# Fitting a nanobody to ribosomal protein S24e

How does a binder cover a surface where greasy side chains lie among acids and polar backbone groups? Burying the greasy parts is favorable, but stripping water from the polar ones has a cost unless they find new partners. The strands and helix of this site on 30S ribosomal protein S24e, from Methanomicrobiaceae, pose that problem.

Target sequence: MTTIDINFTKYEESVEMKRKDIEFTLNFEGAIPARKDILDEISLCYGAPQELVALDKLRTVRGKKQANGKARIYPDSQTMKRCEKKPRK

Starting nanobody (VHH): EVKLVESGGGLVQPGGSLRLSCAASGFTVSLAPVGWYRQTPGKQRDLVADIDIPGGTRYGDSVKGRFTISRDNTKNTVYLQMNSLKPEDTAVYYCARIRRLSSGYYNYWGQGTQVTVSS

Folding the sequences together gives this model.
């Protein structure tokens, strides 16, 4: 039986960038959660369509059933395309 | 440990008002969706209202325009202002931290507070 637990740890709005910056942790007992499931939860918690969410690769925590994640939510696809073209630090 | 403690329930006449409070500990109310549900004996818990992380709100059809959900992040508390109460609003009201996993919803629940609307 696979059990997952997604906990959001940071939420910041950038008026300048017109985006929302999100951080979260995952705790799981089985397989690492699918990307779709993470996007569904973000959409639920933040009231945003999945296509406007840029989800970074998860960073697993060595020796634990844990991962850390980051995502950005945009107001529209034009803003997302513009901002996601550039490399992020 | 996540805890939710409801208060503010009671007996009120039709047309009256009541304000419910949900004091949270073990999590930050602005970093999880939080909602109010209600239940009558023999029925499932029904969504009354919820508030998402950015502050967006949703309401059940039967309470739209009469009930307002809000939160006070400095007190880590969520409120339900209930106006124009009807006998049909009689129920146990539960506060919940809403939590969805891939297999379904696994909310953290408070113990509930009784609201009774009767003349």
């Amino acid at each position: 039986m696979t059990t997952i637990d997604i906990n959001f740890t940071k939420y910041e709005e950038s008026v300048e960038m017109k985006r929302k910056d999100i951080e979260f942790t995952l705790n799981f007992e089985g397989a690492i959660p699918a990307r779709k499931d993470i996007l569904d939860e973000i959409s639920l918690c933040y009231g945003a369509p999945q296509e406007l969410v840029a989800l970074d690769k998860l960073r697993t925590v060595r020796g634990k059933k844990q991962a850390n994640g980051k995502a950005r939510i945009y107001p529209d696809s034009q803003t997302m395309k513009r901002c996601e073209k550039k490399p992020r630090k | 440990e996540v805890k939710l403690v409801e208060s503010g329930g009671g007996l009120v006449q039709p047309g009256g008002s009541l304000r419910l409070s949900c004091a949270a500990s073990g999590f930050t109310v602005s970093l999880a969706p939080v909602g109010w549900y209600r239940q009558t004996p023999g029925k499932q818990r029904d969504l009354v209202a919820d508030i998402d992380i950015p502050g967006g709100t949703r309401y059940g059809d039967s309470v739209k325009g009469r009930f307002t959900i809000s939160r006070d992040n400095t007190k880590n508390t969520v409120y339900l202002q209930m106006n124009s109460l009807k006998p049909e609003d009689t129920a146990v009201y539960y506060c919940a931290r809403i939590r969805r996993l891939s297999s379904g919803y696994y909310n953290y629940w408070g113990q509930g507070t009784q609201v009774t609307v009767s003349s």

Every structure and binding effect here is computed, and none is measured. Residues are numbered sequentially along each chain, not by an antibody convention. Each mutant is made from the best design so far, called the parent, and all edits are in the binder.

## D52W

Problem: Does D52W reduce the binder's predicted affinity for the target?

Solution: Yes, predicted affinity decreases. In CDR2, D52 only grazes target L44, C45, Y46 and G47 at the end of a helix. The mutant cannot be placed with confidence, so its contacts are unknown, but tryptophan may be too bulky here. The starting design remains the parent.

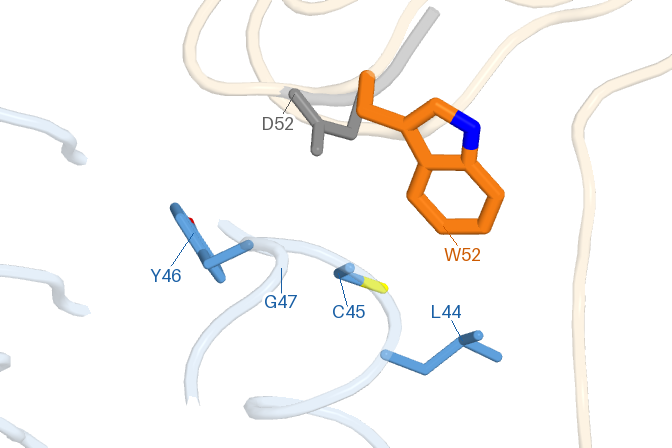
D52W beside target L44, C45, Y46 and G47, with the old side chain gray, the new one orange and target residues blue. Only one of the repeated predictions is pictured each time, with dashes for its possible hydrogen bonds; a bond that most other predictions lack is treated as absent in the text.

## R99N

Problem: Give a verdict on R99N: is modelled binding tighter, looser or the same?

Solution: Tighter, as modelled. This CDR3 position trades a salt bridge with target D5 for a hydrogen bond to the backbone of target I4. Binder L31, L101 and Y106 gain packing against target F8, E41 and T3, respectively, while binder I53 stops packing against target C45 and binder R100 leaves target D40. The shorter side chain may let the loop settle differently along the strand. R99N is carried forward.

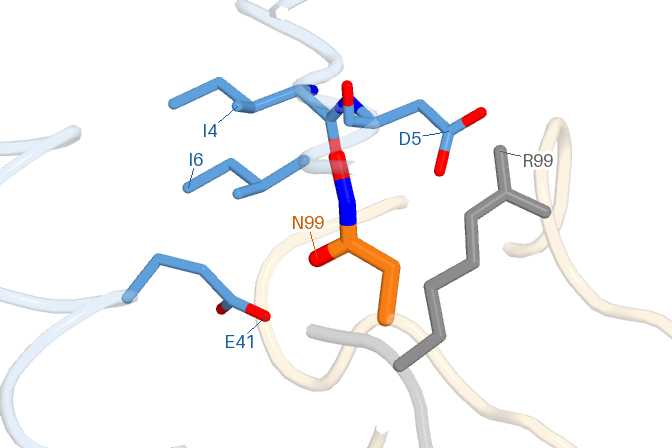
R99N with target I4, D5, I6 and E41.

## R97Y and Y106F

Problem: Assume R97Y and Y106F are introduced together in CDR3. Is binding predicted to drop?

Solution: Yes, it is predicted to drop. R97 forms a salt bridge with target D5 and a hydrogen bond with target N7, whereas Y97 merely brushes N7. Y106 lies against target T3, I4 and D5, but F106 finds no lasting partner. Either loss could be responsible, and a new hydrogen bond from binder N99 to the target I6 backbone does not compensate. Neither edit is kept.

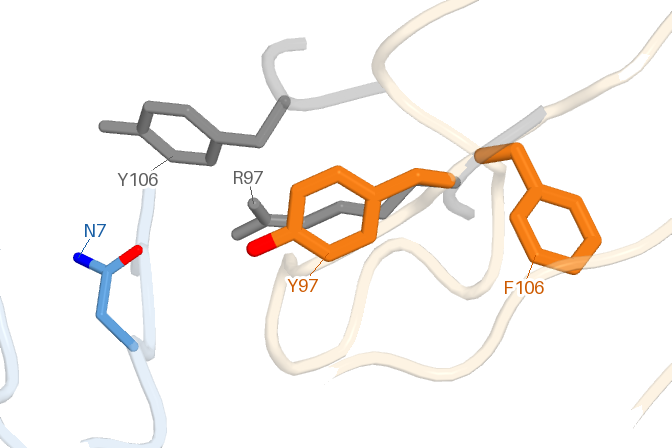
R97Y and Y106F with target N7, the old binder laid onto the new pose.

## L31V and Y105N

Problem: Would L31V with Y105N likely compromise the binder's hold?

Solution: Yes, the predicted hold is far weaker. In the parent, L31 in CDR1 rests on target F8 and T9, while Y105 in CDR3 just reaches target T3. The mutant has no reliable pose. Valine may be too short to replace leucine, but its effect cannot be separated from that of Y105N. Both edits are dropped.

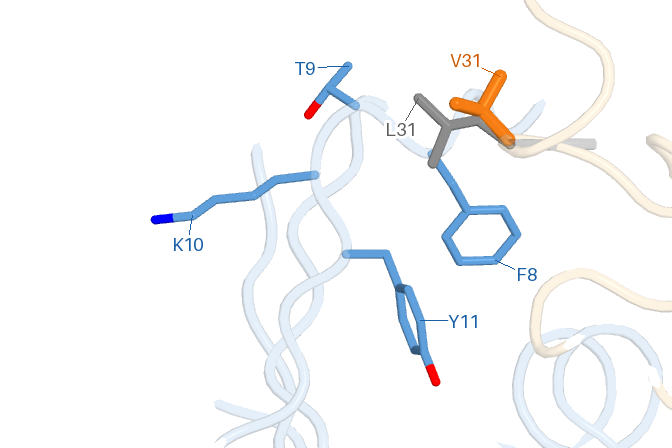
L31V with target F8, T9, K10 and Y11.

## I53F

Problem: Is the I53F mutant predicted to bind better than the parent, worse or the same?

Solution: Far worse, by prediction. I53 in CDR2 nestles among target F8, Y11 and Y46, and its backbone hydrogen-bonds to that of target C45. No confident placement emerges with phenylalanine. The ring is hydrophobic too, but probably does not fit the space that isoleucine fills. The parent keeps I53.

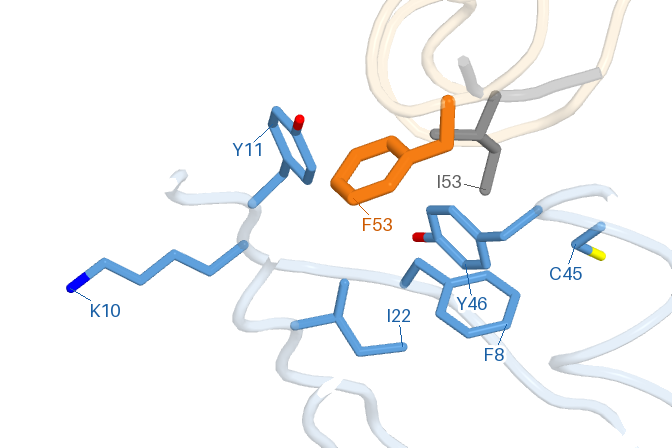
I53F among target F8, K10, Y11, I22, C45 and Y46.

## I53Y

Problem: Is binding expected to be preserved in the I53Y mutant?

Solution: No, predicted binding is greatly reduced. Where isoleucine meets the target's three aromatic rings and the C45 backbone, tyrosine yields no trustworthy pose. Its hydroxyl offers no rescue, which is consistent with a problem of shape. The parent stands.

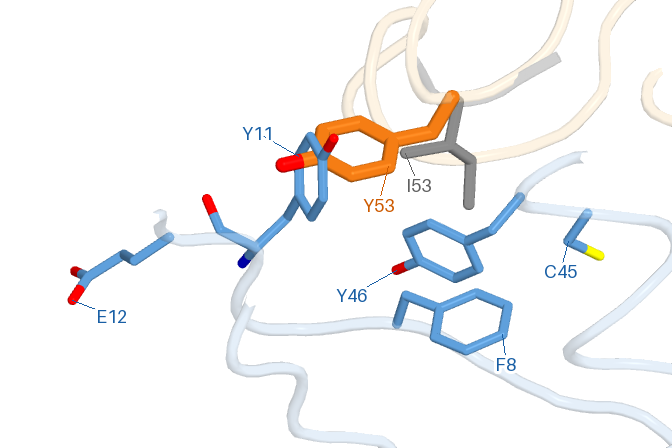
I53Y laid onto the earlier design's pose, with target F8, Y11, E12, C45 and Y46.

## D52N

Problem: Does D52N reduce the computed affinity?

Solution: No, computed affinity increases. Both side chains only skim target L44, C45, Y46 and G47, so the contacts do not explain the gain. One possibility is that a neutral amide of similar size sits more comfortably than a carboxylate near the backbone carbonyls at the helix end. D52N joins R99N in the parent.

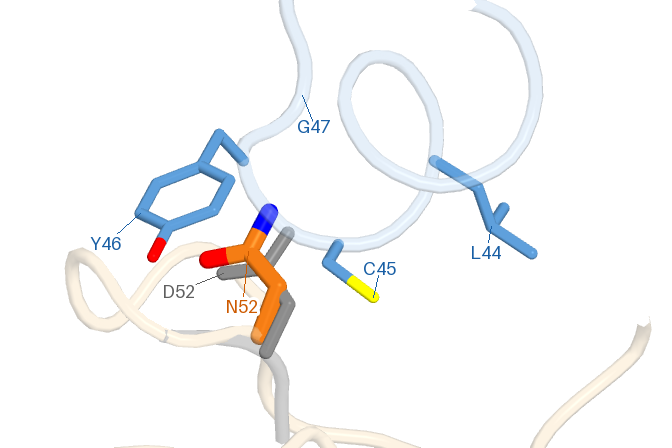
D52N beside target L44, C45, Y46 and G47.

## N52Q

Problem: What is the predicted verdict on N52Q: tighter, looser or the same binding?

Solution: Looser, in the prediction. Glutamine turns asparagine's light touch into a hydrogen bond to the target L44 backbone and packing against target C45, and binder R100 gains a backbone hydrogen bond to target E41. These additions do not account for the decline, though the longer side chain may bring strain. The parent keeps N52.

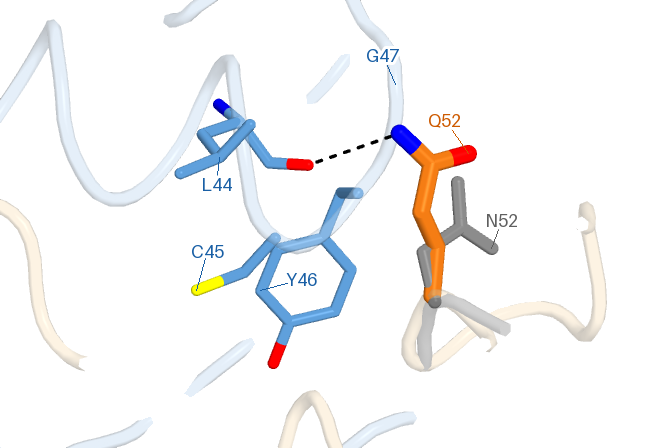
N52Q beside target L44, C45, Y46 and G47.

## Y105E

Problem: Suppose Y105E is introduced. Is binding predicted to fall?

Solution: No, it is predicted to stay about level. Y105 leans on target T3 in the current parent, and glutamate does likewise. This contact apparently needs no aromatic ring and tolerates a charge. The edit is not adopted.

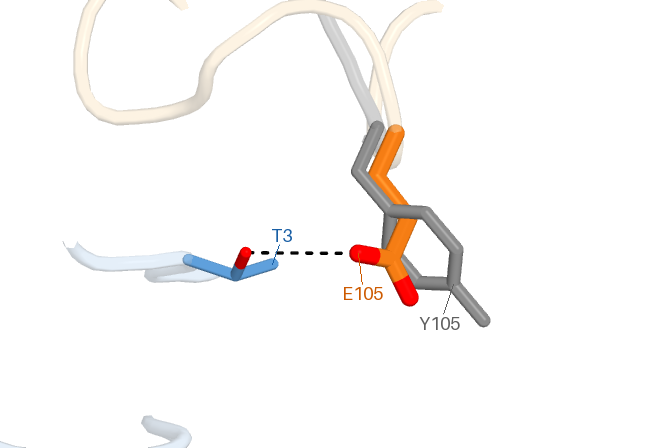
Y105E beside target T3.

## S102G

Problem: Would S102G likely weaken the binder's grip?

Solution: Unlikely, as the modelled grip stays about the same. S102 in CDR3 lightly touches target T2, T3 and I4, and glycine grazes only I4. Binder I53 and L101 gain packing against target C45 and P33, respectively, without clear benefit. The serine side chain seems to contribute little, and the parent is unchanged.

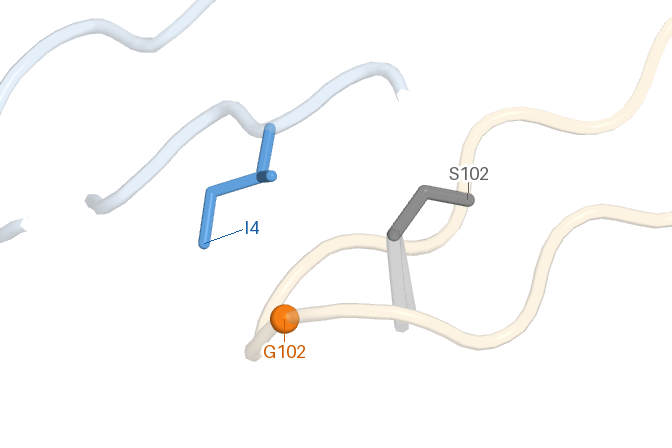
S102G with target I4, the old binder laid onto the new pose.

## L31H

Problem: Is the L31H mutant better, worse or the same as the parent in predicted binding?

Solution: It is predicted to be worse. Leucine sits against target T9, whereas histidine only brushes target F8. Binder I53 also loses its packing with target Y11, although it and binder N52 gain packing with target C45. A flat, more polar ring may suit this strand less well than leucine. L31 stays.

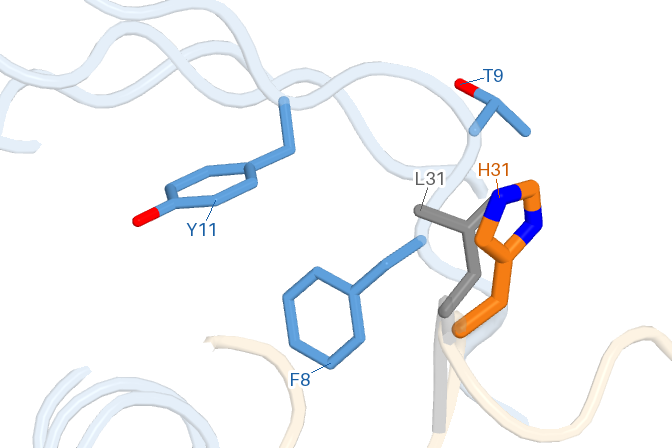
L31H with target F8, T9 and Y11.

## Y106K

Problem: Does the Y106K mutant preserve predicted binding?

Solution: Yes, predicted binding is essentially preserved. Tyrosine covers target T3, I4 and D5, while lysine keeps T3 and makes a backbone-to-backbone hydrogen bond with I4. Binder Y108 replaces binder N99 as a hydrogen-bond partner of target D5, and binder R100 and Y105 lose packing with target L44 and T3, respectively. Gains and losses appear to cancel, and the parent retains Y106.

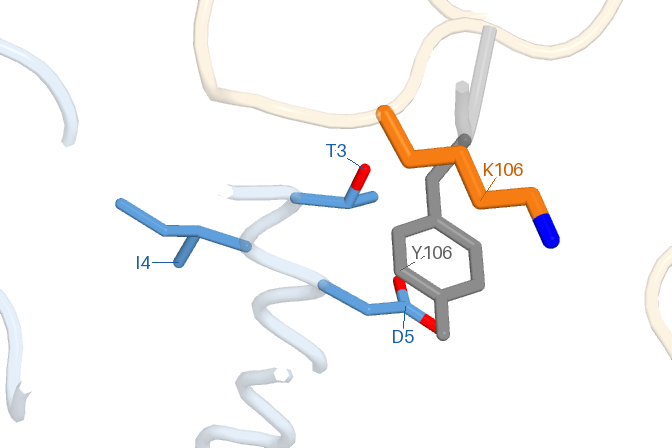
Y106K with target T3, I4 and D5.

## I53T and R58H

Problem: Do I53T and R58H together lower the expected affinity?

Solution: Yes, expected affinity falls sharply. In the parent's CDR2, I53 engages target F8, Y11, C45 and Y46, while R58 scarcely reaches target L44. The mutant has no dependable pose. Placing a smaller, polar threonine among aromatic rings is a plausible cause, but R58H may share the blame. Neither edit is kept.

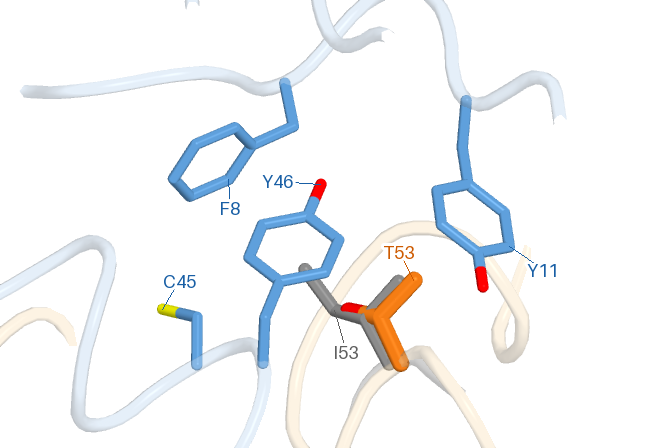
I53T with target F8, Y11, C45 and Y46.

## P33L and L101I

Problem: Give a verdict on P33L with L101I: is computed binding tighter, looser or the same?

Solution: Tighter, as computed. In CDR1, binder P33 rests on target C45, and its leucine replacement rests on target L44. In CDR3, L101 already contacts target I4, I6, D37 and E41. Isoleucine keeps these and adds I38 and the target's own P33, while binder I101 and R100 both gain backbone hydrogen bonds to target E41. Isoleucine's branching may fit better between strand and helix, but neither edit is tested alone. Both enter the parent.

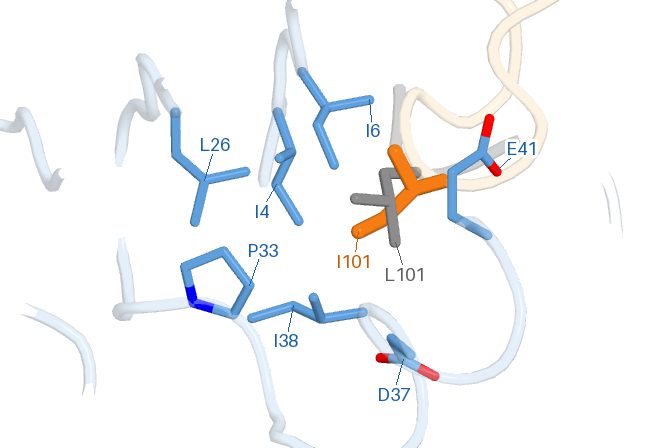
L101I with target I4, I6, L26, P33, D37, I38 and E41.

## N99R and I101L

Problem: Assume N99R and I101L restore two starting residues. Is binding predicted to drop?

Solution: No, it is predicted to stay roughly level. N99 hydrogen-bonds to target D5 and the I6 backbone, whereas R99 bonds to the target I4 backbone. L101 retains only target I4 from isoleucine's broad set of partners. Binder R100, Y105 and Y106 also lose packing with target L44, T3 and I4, respectively.

The thinner contacts leave the steady outcome unexplained. The result hints that binder L33, which remains, is useful, and it cautions against calling N99 or I101 essential. The parent is unchanged.

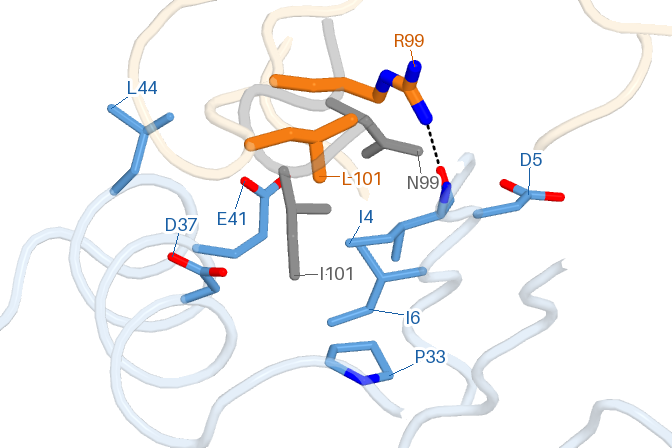
N99R and I101L with target I4, D5, I6, P33, D37, E41 and L44.

## S102G alongside L33 and I101

Problem: Would S102G likely compromise the current parent's hold?

Solution: Unlikely, since the predicted hold is about the same. Serine only grazes target I4, and glycine has no persistent contact. Binder Y108 gains a hydrogen bond to target D5, while binder Y105 and Y106 lose packing with target T3 and I4, respectively. The side chain again looks dispensable, but the edit is not adopted.

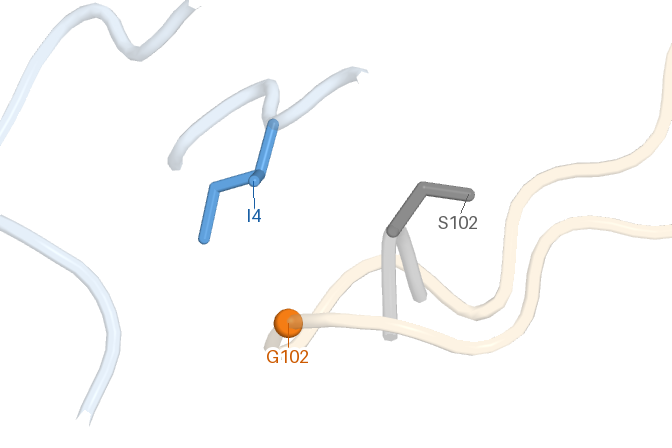
S102G near target I4, with the old binder overlaid on the new pose.

## What the target asks of a binder

The best design carries P33L, D52N, R99N and L101I. It is predicted to bind far better than the start, with a confidently modelled interface.

Final sequence: EVKLVESGGGLVQPGGSLRLSCAASGFTVSLALVGWYRQTPGKQRDLVADINIPGGTRYGDSVKGRFTISRDNTKNTVYLQMNSLKPEDTAVYYCARINRISSGYYNYWGQGTQVTVSS

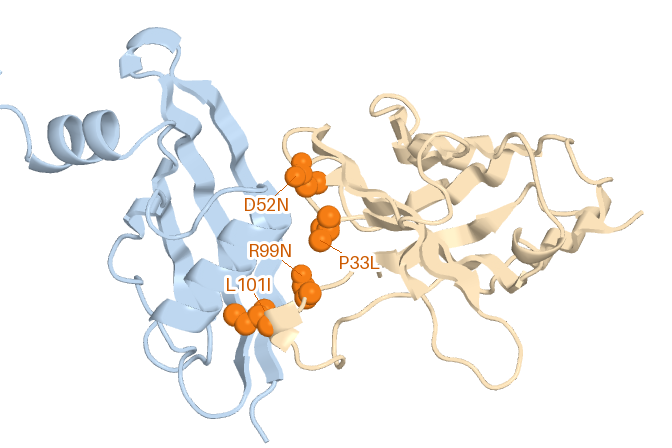
The whole final complex, with the target pale blue, the binder pale orange and side chains that differ from the start as orange spheres.

The predictions favor aliphatic side chains at the main packing positions. Binder I53 fits among target F8, Y11 and Y46 and bonds to the C45 backbone, with binder P54 alongside. Leucines at binder positions 31 and 33 cover target T9 and L44. Binder I101 spans strand and helix, although leucine there does about as well when paired with R99.

Among polar residues, the predictions favor a short, neutral asparagine at binder position 52. Along the target strand from T3 to N7, binder R97 supplies a salt bridge, N99 hydrogen bonds and Y106 packing. The advantage of asparagine at 99 may depend on the surrounding residues. Binder positions 102, 105 and 106 tolerate glycine, glutamate and lysine, respectively.

The predictions disfavor aromatic rings at binder position 53, histidine at 31, and aspartate or the larger glutamine and tryptophan at 52. They also disfavor R97Y with Y106F, L31V with Y105N, and I53T with R58H, each judged only as a pair. Extra contacts alone do not ensure better predicted binding, so the size, shape and charge of each side chain also need weighing.